User: I have a minibinder aimed at an FCD domain-containing protein.

Target: MTADLRRSLLELHRLLLDHQRRQVERISGRMSAAELLQAATEDLRFSWITELFGPIAALDAAHHDGDEAAAERATEQLRALLLEPDPEGGFGRRYLQVLQEEPAVVLVHRDVTAALR

Starting design: SLGSFSSLKKLVNIYVETVALPEGNLSPESLAELEKIVAKAHADTDDPKARSPGLTAAEVAAELAAIKREFLAKLAKLLEDNEAERKRRAQ

Modelled complex:
Amino acid sequence: MTADLRRSLLELHRLLLDHQRRQVERISGRMSAAELLQAATEDLRFSWITELFGPIAALDAAHHDGDEAAAERATEQLRALLLEPDPEGGFGRRYLQVLQEEPAVVLVHRDVTAALR
Amino acid sequence: SLGSFSSLKKLVNIYVETVALPEGNLSPESLAELEKIVAKAHADTDDPKARSPGLTAAEVAAELAAIKREFLAKLAKLLEDNEAERKRRAQ
């Protein structure tokens, strides 16, 4: 995994967390950074973002271990999630809505998808 | 998911980069504490065979969960403390 792809994937993940934080804050009041950390790991309202985090972590681990087959499997999972998001899927439905609402996410999405080719 | 010590070590790095660092500038004191928290998590995951030879799969899973819980709790406290300091300085 190139440093540019890794950085773009992590930025995408952060932007999605920020987006979901703002949605929750409109209903439930402000979330501190500490509360966001807890929610990202334990809150069902953030669980759709975990579908992206899993393959990112798997790709990073595969790269570290020199496991090319695992790296390719993780990359294909990322391609499936990000190049052709399923509008009826848990991640894809929410991600496509975010792309309609957040210009910053669109810009990072283009960087990530160009690198995934 | 995170079924190994190597994967947990990667989780530590990813959470620091995605949640902790972009929230704003950390004070020098907060940065020093972050380094200690990360070093502790890495040490806990660095040589699992030497520390815990012969563990069952269930025991390994329990140890990984405990290390993850401690890391996340310490990181959450660090972020909370840093935010409180930022608010005091903004007054």
């Amino acid at each position: 995994m190139t440093a540019d792809l890794r950085r773009s994937l992590l930025e995408l993940h952060r932007l999605l967390l920020d987006h979901q934080r703002r949605q929750v804050e409109r209903i439930s009041g402000r979330m501190s950074a500490a509360e966001l950390l807890q929610a990202a790991t334990e809150d069902l309202r953030f669980s759709w973002i975990t579908e992206l985090f899993g393959p990112i972590a798997a790709l990073d681990a595969a790269h570290h271990d020199g496991d090319e087959a695992a790296a390719e499997r993780a990359t294909e999972q990322l391609r499936a999630l990000l190049l052709e998001p399923d509008p009826e899927g848990g991640f894809g439905r929410r991600y496509l809505q975010v792309l309609q609402e957040e210009p910053a996410v669109v810009l990072v999405h283009r960087d990530v998808t160009a690198a995934l080719r | 998911s995170l079924g190994s010590f190597s994967s947990l070590k990667k989780l530590v790095n990813i959470y620091v980069e995605t949640v902790a660092l972009p929230e704003g500038n950390l004070s020098p004191e907060s940065l020093a504490e972050l380094e200690k928290i990360v070093a502790k998590a890495h040490a806990d995951t660095d040589d699992p065979k030497a520390r815990s030879p012969g563990l069952t799969a269930a025991e390994v899973a329990a140890e990984l969960a405990a290390i993850k819980r401690e890391f996340l709790a310490k990181l959450a406290k660090l972020l909370e403390d840093n935010e409180a300091e930022r608010k005091r300085r903004a007054q």

How does it sit on the target?

Reply: The binder has 91 residues and three helices, and the prediction gives it no reliable placement. All structures here are computed rather than measured, as is every gain, loss or tie in binding. Each mutant is compared with the reference, the best design so far.

User: What does I14L do?

Reply: I14 is in binder helix 1, with no assignable contacts. The mutant ranks lower and is also unplaced, so contacts cannot explain the drop. Isoleucine stays.

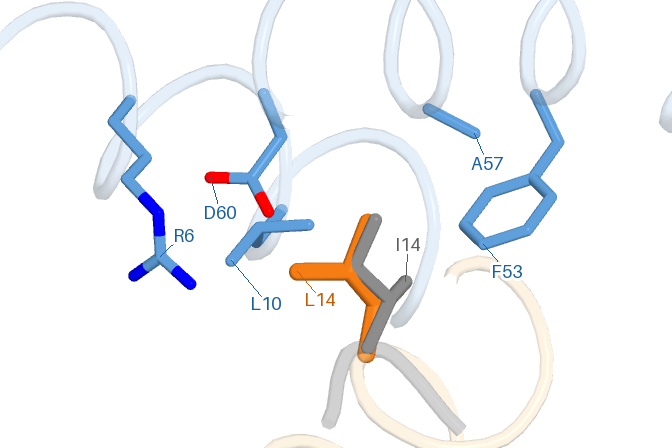
I14L with target L10, F53 and A57, showing the old side chain in gray, the new in orange and target residues in blue. The close-ups each come from a single predicted structure, whose polar contacts are dashed; the description keeps to bonds found in a majority of the models.

User: And E23Y?

Reply: E23 lies in the binder loop after helix 1, its partners likewise unknown. Predicted affinity increases greatly, making this the reference. The binder now docks confidently, with Y23 hydrogen bonding to target D18 and resting against R21, A33 and L36. Tyrosine probably suits this mixed patch because its ring covers nonpolar surface while its hydroxyl reaches an aspartate that glutamate would repel.

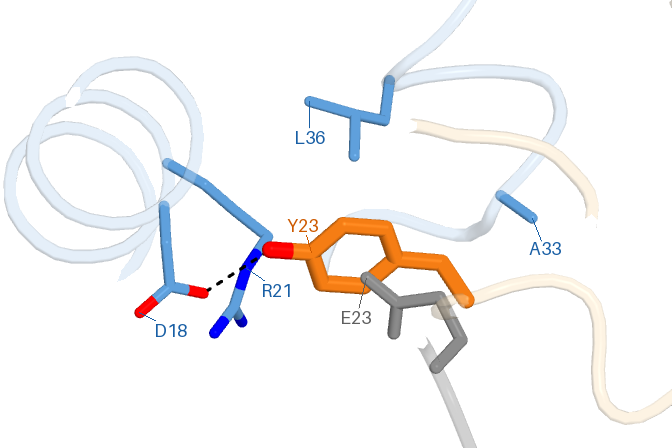
E23Y with target D18, R21, A33 and L36.

User: What about G3L/S6V/L79K/R86D?

Reply: In binder helix 1, S6 hydrogen bonds to target D65; in helix 3, L79 lies against target A33, A34 and L37. G3 and R86 have no consistent partners. The mutant comes out far behind and loses its defined placement. Removing the serine hydroxyl and putting a charge on a nonpolar patch are both plausible causes, but their effects cannot be separated.

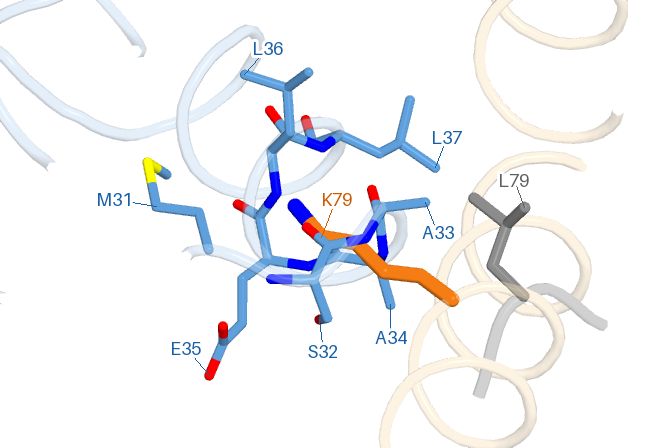
L79K, overlaid on the reference pose, with target A33, A34 and L37.

User: How does L79F fare?

Reply: It replaces that same leucine on target A33, A34 and L37, and ranks far lower. Phenylalanine still meets all three, and binder P22 gains target R14, but binder V19 loses target L36 and Y23 loses target A33. The larger, rigid ring may shift the neighboring packing.

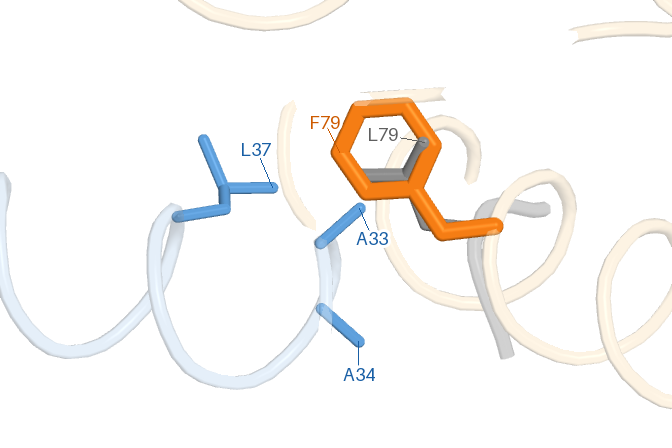
L79F beside target A33, A34 and L37.

User: And L79D?

Reply: Here aspartate replaces the leucine on that nonpolar patch. Predicted affinity decreases sharply, and no dependable complex emerges. A carboxylate would probably have to shed water there with no compensating partner.

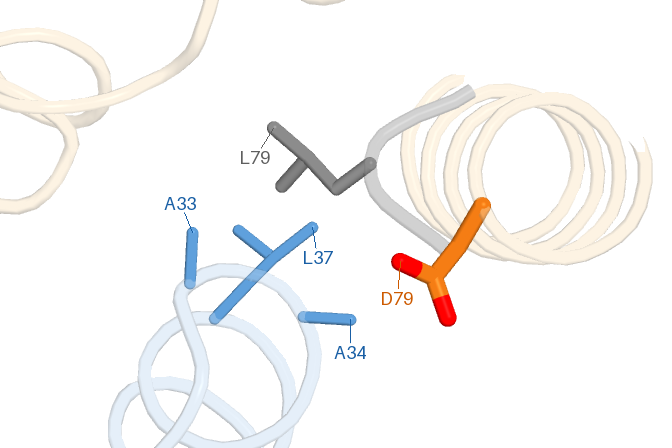
L79D, overlaid on the reference pose, with target A33, A34 and L37.

User: What happens with K10R/Y15M/A76M/L79W?

Reply: In binder helix 1, K10 contacts target A57, D60, A61 and H64, and Y15 contacts target L37, T41 and F53. In helix 3, A76 grazes target A34 and L37, beside L79's patch. The mutant ranks far lower, with its docking uncertain. Losing the tyrosine ring or crowding position 79 could be responsible, though no single mutation can be blamed.

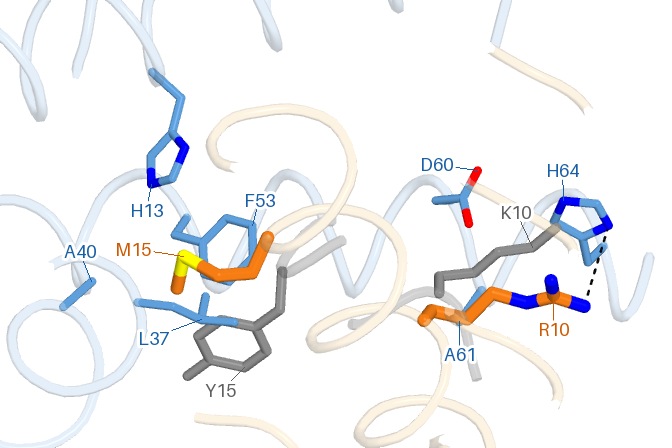
K10R and Y15M with target L37, F53, D60 and H64.

User: What does L79V give?

Reply: This puts a smaller hydrophobic residue where leucine meets target A33, A34 and L37. It falls far behind in the prediction and has no settled position. Valine is shorter and less favorable in helices, so leucine's reach and shape seem to matter along with its nonpolar character.

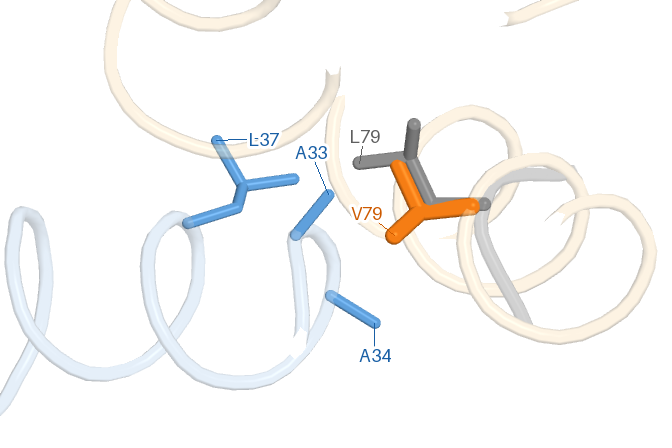
L79V, overlaid on the reference pose, with target A33, A34 and L37.

User: How about E17R?

Reply: E17, in binder helix 1, forms a salt bridge with target R6. Predicted affinity decreases steeply, and the binder cannot be reliably placed. The likely reason is that attraction gives way to repulsion between two arginines.

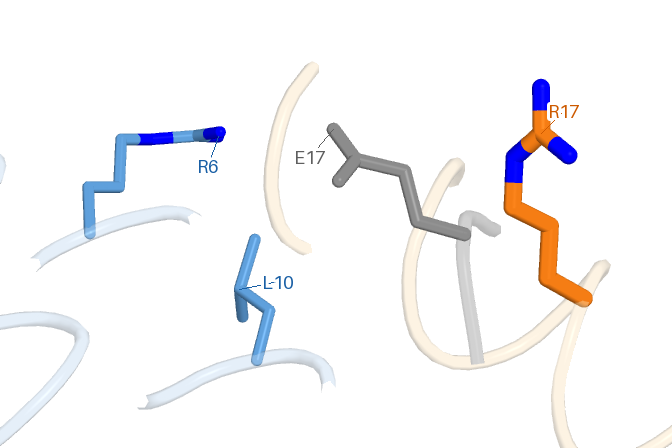
E17R, overlaid on the reference pose, with target R6 and L10.

User: And Y23W?

Reply: The binder's tyrosine hydrogen bonds to target D18 and touches R21, A33 and L36. The mutant ranks about level, so tyrosine stays. Tryptophan lies against target D18, R21 and L36 without the hydrogen bond, while binder T18 gains target L10 and P22 gains target R14. The added packing may offset the missing bond.

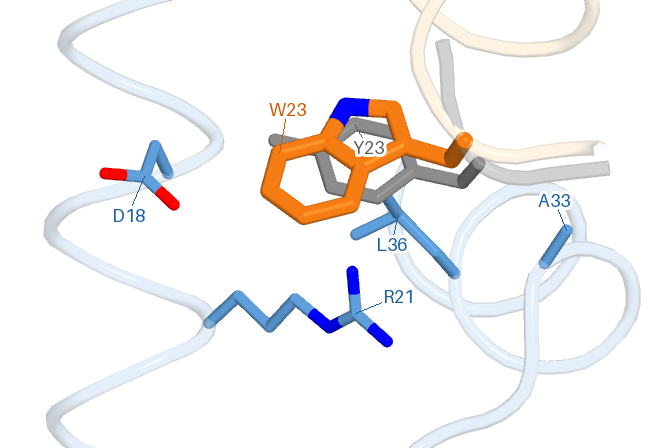
Y23W with target D18, R21, A33 and L36.

User: What about Y23L?

Reply: This removes both the hydroxyl bonded to target D18 and the ring against R21, A33 and L36. It comes out behind. Leucine only brushes those last three, and binder V19 loses target L36, suggesting that this side chain is too small to cover the site.

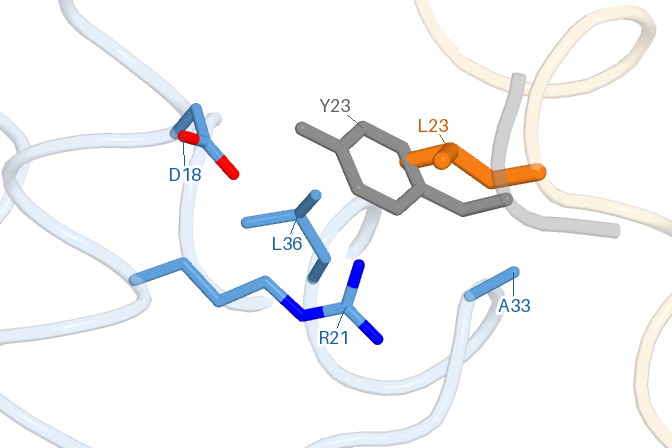
Y23L beside target D18, R21, A33 and L36.

User: How does L11V/Y23M/G24W/L75W compare?

Reply: Binder L11, in helix 1, meets target F53 and A57. In the loop, Y23 holds its site around target D18, and G24 skims target A33. L75, in helix 3, rests on target L37. The mutant ranks far lower, without a trustworthy docking arrangement. Loss of the tyrosine or crowding by two tryptophans might explain it, but the four changes are confounded.

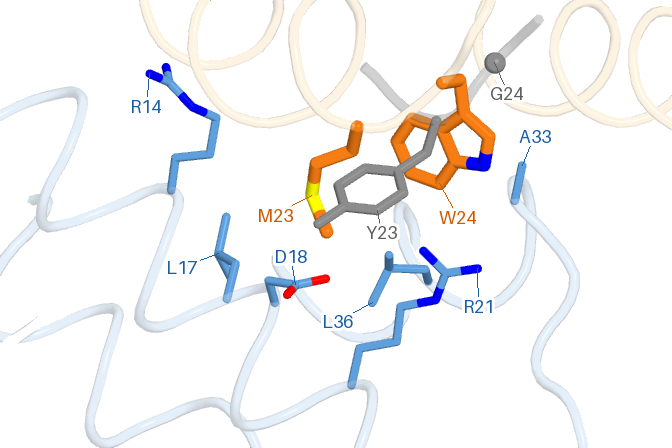
Y23M and G24W with target D18, R21, A33 and L36.

User: And Y23K?

Reply: Lysine replaces the tyrosine spanning target D18, R21, A33 and L36. Predicted affinity decreases greatly. K23 touches target A33 but brings its positive charge close to R21. Binder P22 gains target R14, while binder K10 and L11 lose target A57 and V19 loses target L36. Repulsion and the missing ring probably unsettle the wider interface. The E23Y design remains the reference.

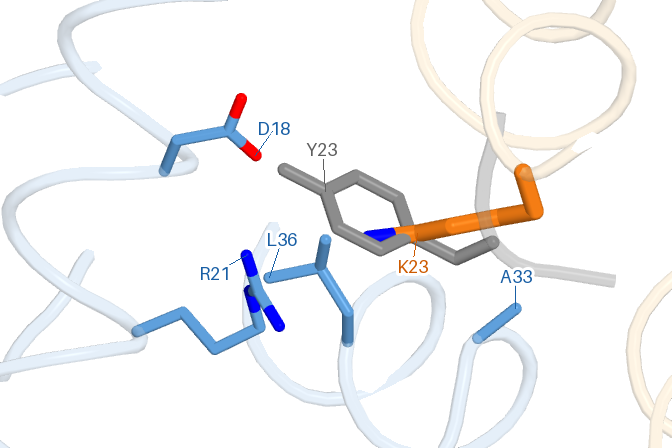
Y23K with target D18, R21, A33 and L36.

User: What does A76K do?

Reply: A76, in binder helix 3, makes only glancing contact with target A34 and L37. The mutant comes out ahead and becomes the reference. Lysine lies against target Q38, and binder Y23 adds packing with target D18, although L11 loses target A57. The longer side chain seems to reach polar surface that alanine cannot.

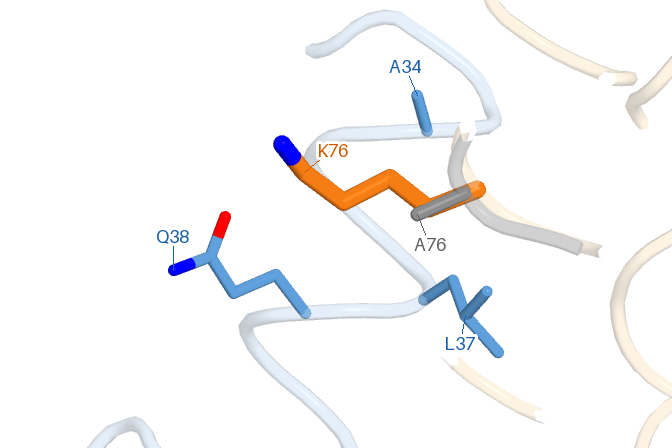
A76K with target A34, L37 and Q38.

User: How about L11Q?

Reply: Binder L11 now touches only target F53. Predicted affinity increases, and L11Q is carried forward. Glutamine keeps that contact, binder T18 gains target L10, and Y23 gains packing and a hydrogen bond with target R14 while leaving A33. A polar tip may suit a partly exposed position, but the new contacts are elsewhere, so the cause is unclear.

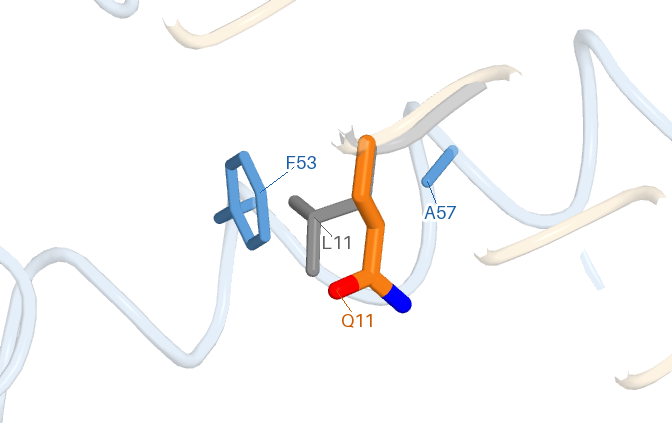
L11Q with target F53 and A57.

User: What happens with K10A/I14H/Y23F/A32K?

Reply: Binder K10 contacts target A57, D60, A61 and H64, and I14 sits among target L10, F53, I56 and A57. Y23 hydrogen bonds to target R14 and D18, while A32, in binder helix 2, has no regular partner. The ranking is essentially unchanged, so the reference stands.

Alanine at 10 gives up target A61 and H64. Histidine keeps isoleucine's partners and adds a hydrogen bond to target D60. Phenylalanine loses both hydrogen bonds but stays against target R14, D18 and L36, and binder K32 remains unengaged. Gains and losses may cancel, so none is shown to be neutral alone.

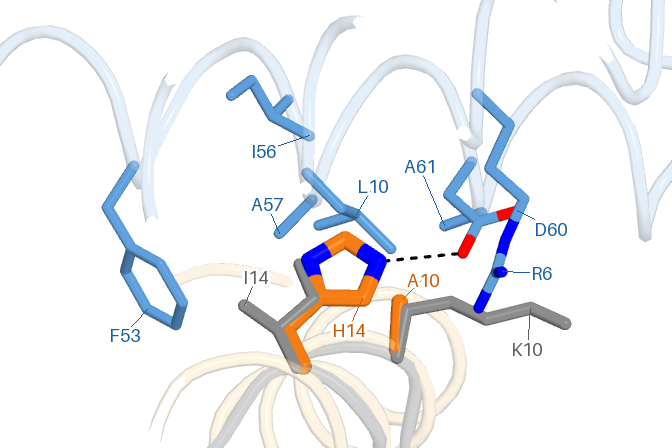
I14H and K10A with target L10, F53, I56, A57 and D60.

User: And S4V/S7Y/V19I/P48V?

Reply: In binder helix 1, S7 lightly touches target A57, A58 and A61, and V19 meets target L36 and L37. Neither S4 in that helix nor P48 in helix 2 has a lasting contact. The mutant ranks higher and becomes the reference.

Y7 now covers target G54, A57 and A58, and I19 adds target L17. Binder S6 gains target A61, K10 loses target A57, and both new valines remain unengaged. A broad ring over small residues and an extra methyl on a hydrophobic patch plausibly help, but the credit belongs to all four mutations together.

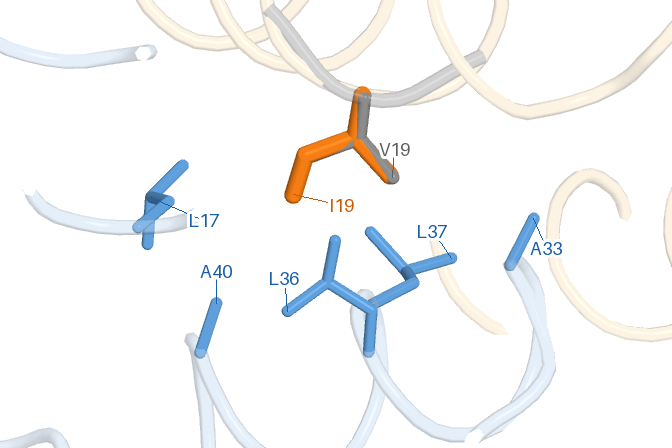
V19I with target L17, L36 and L37.

User: Which design is best overall?

Reply: The one carrying S4V/S7Y/L11Q/V19I/E23Y/P48V/A76K, which ranks far higher than the start and has a confidently predicted interface.

Its sequence: SLGVFSYLKKQVNIYVETIALPYGNLSPESLAELEKIVAKAHADTDDVKARSPGLTAAEVAAELAAIKREFLAKLKKLLEDNEAERKRRAQ

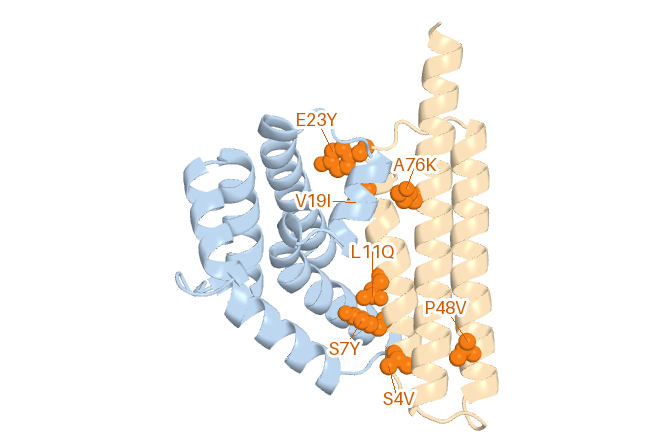
The final complex, with the target pale blue, the binder pale orange and side chains that differ from the start as orange spheres.

User: What does this target want from a binder?

Reply: The predictions favor a hydrophobic center with matched polar edges. On binder helix 1, I14, Y15 and I19 supply nonpolar bulk against target L10, L17, L36, L37 and F53, and Y7 covers the small residues around target A57. Nearby, binder S6 offers a hydroxyl to target D65, and E17 an acid to target R6. Glutamine is preferred to leucine at binder position 11.

Loop position 23 calls for an aromatic ring, with tyrosine and tryptophan about equal. On binder helix 3, L72, L75 and L79 gather around target L37, and the long K76 reaches target Q38.

The predictions argue against positive charge at binder position 17, against glutamate, leucine or lysine at 23, and against replacing leucine at 79, where larger, smaller and charged side chains all fall far behind.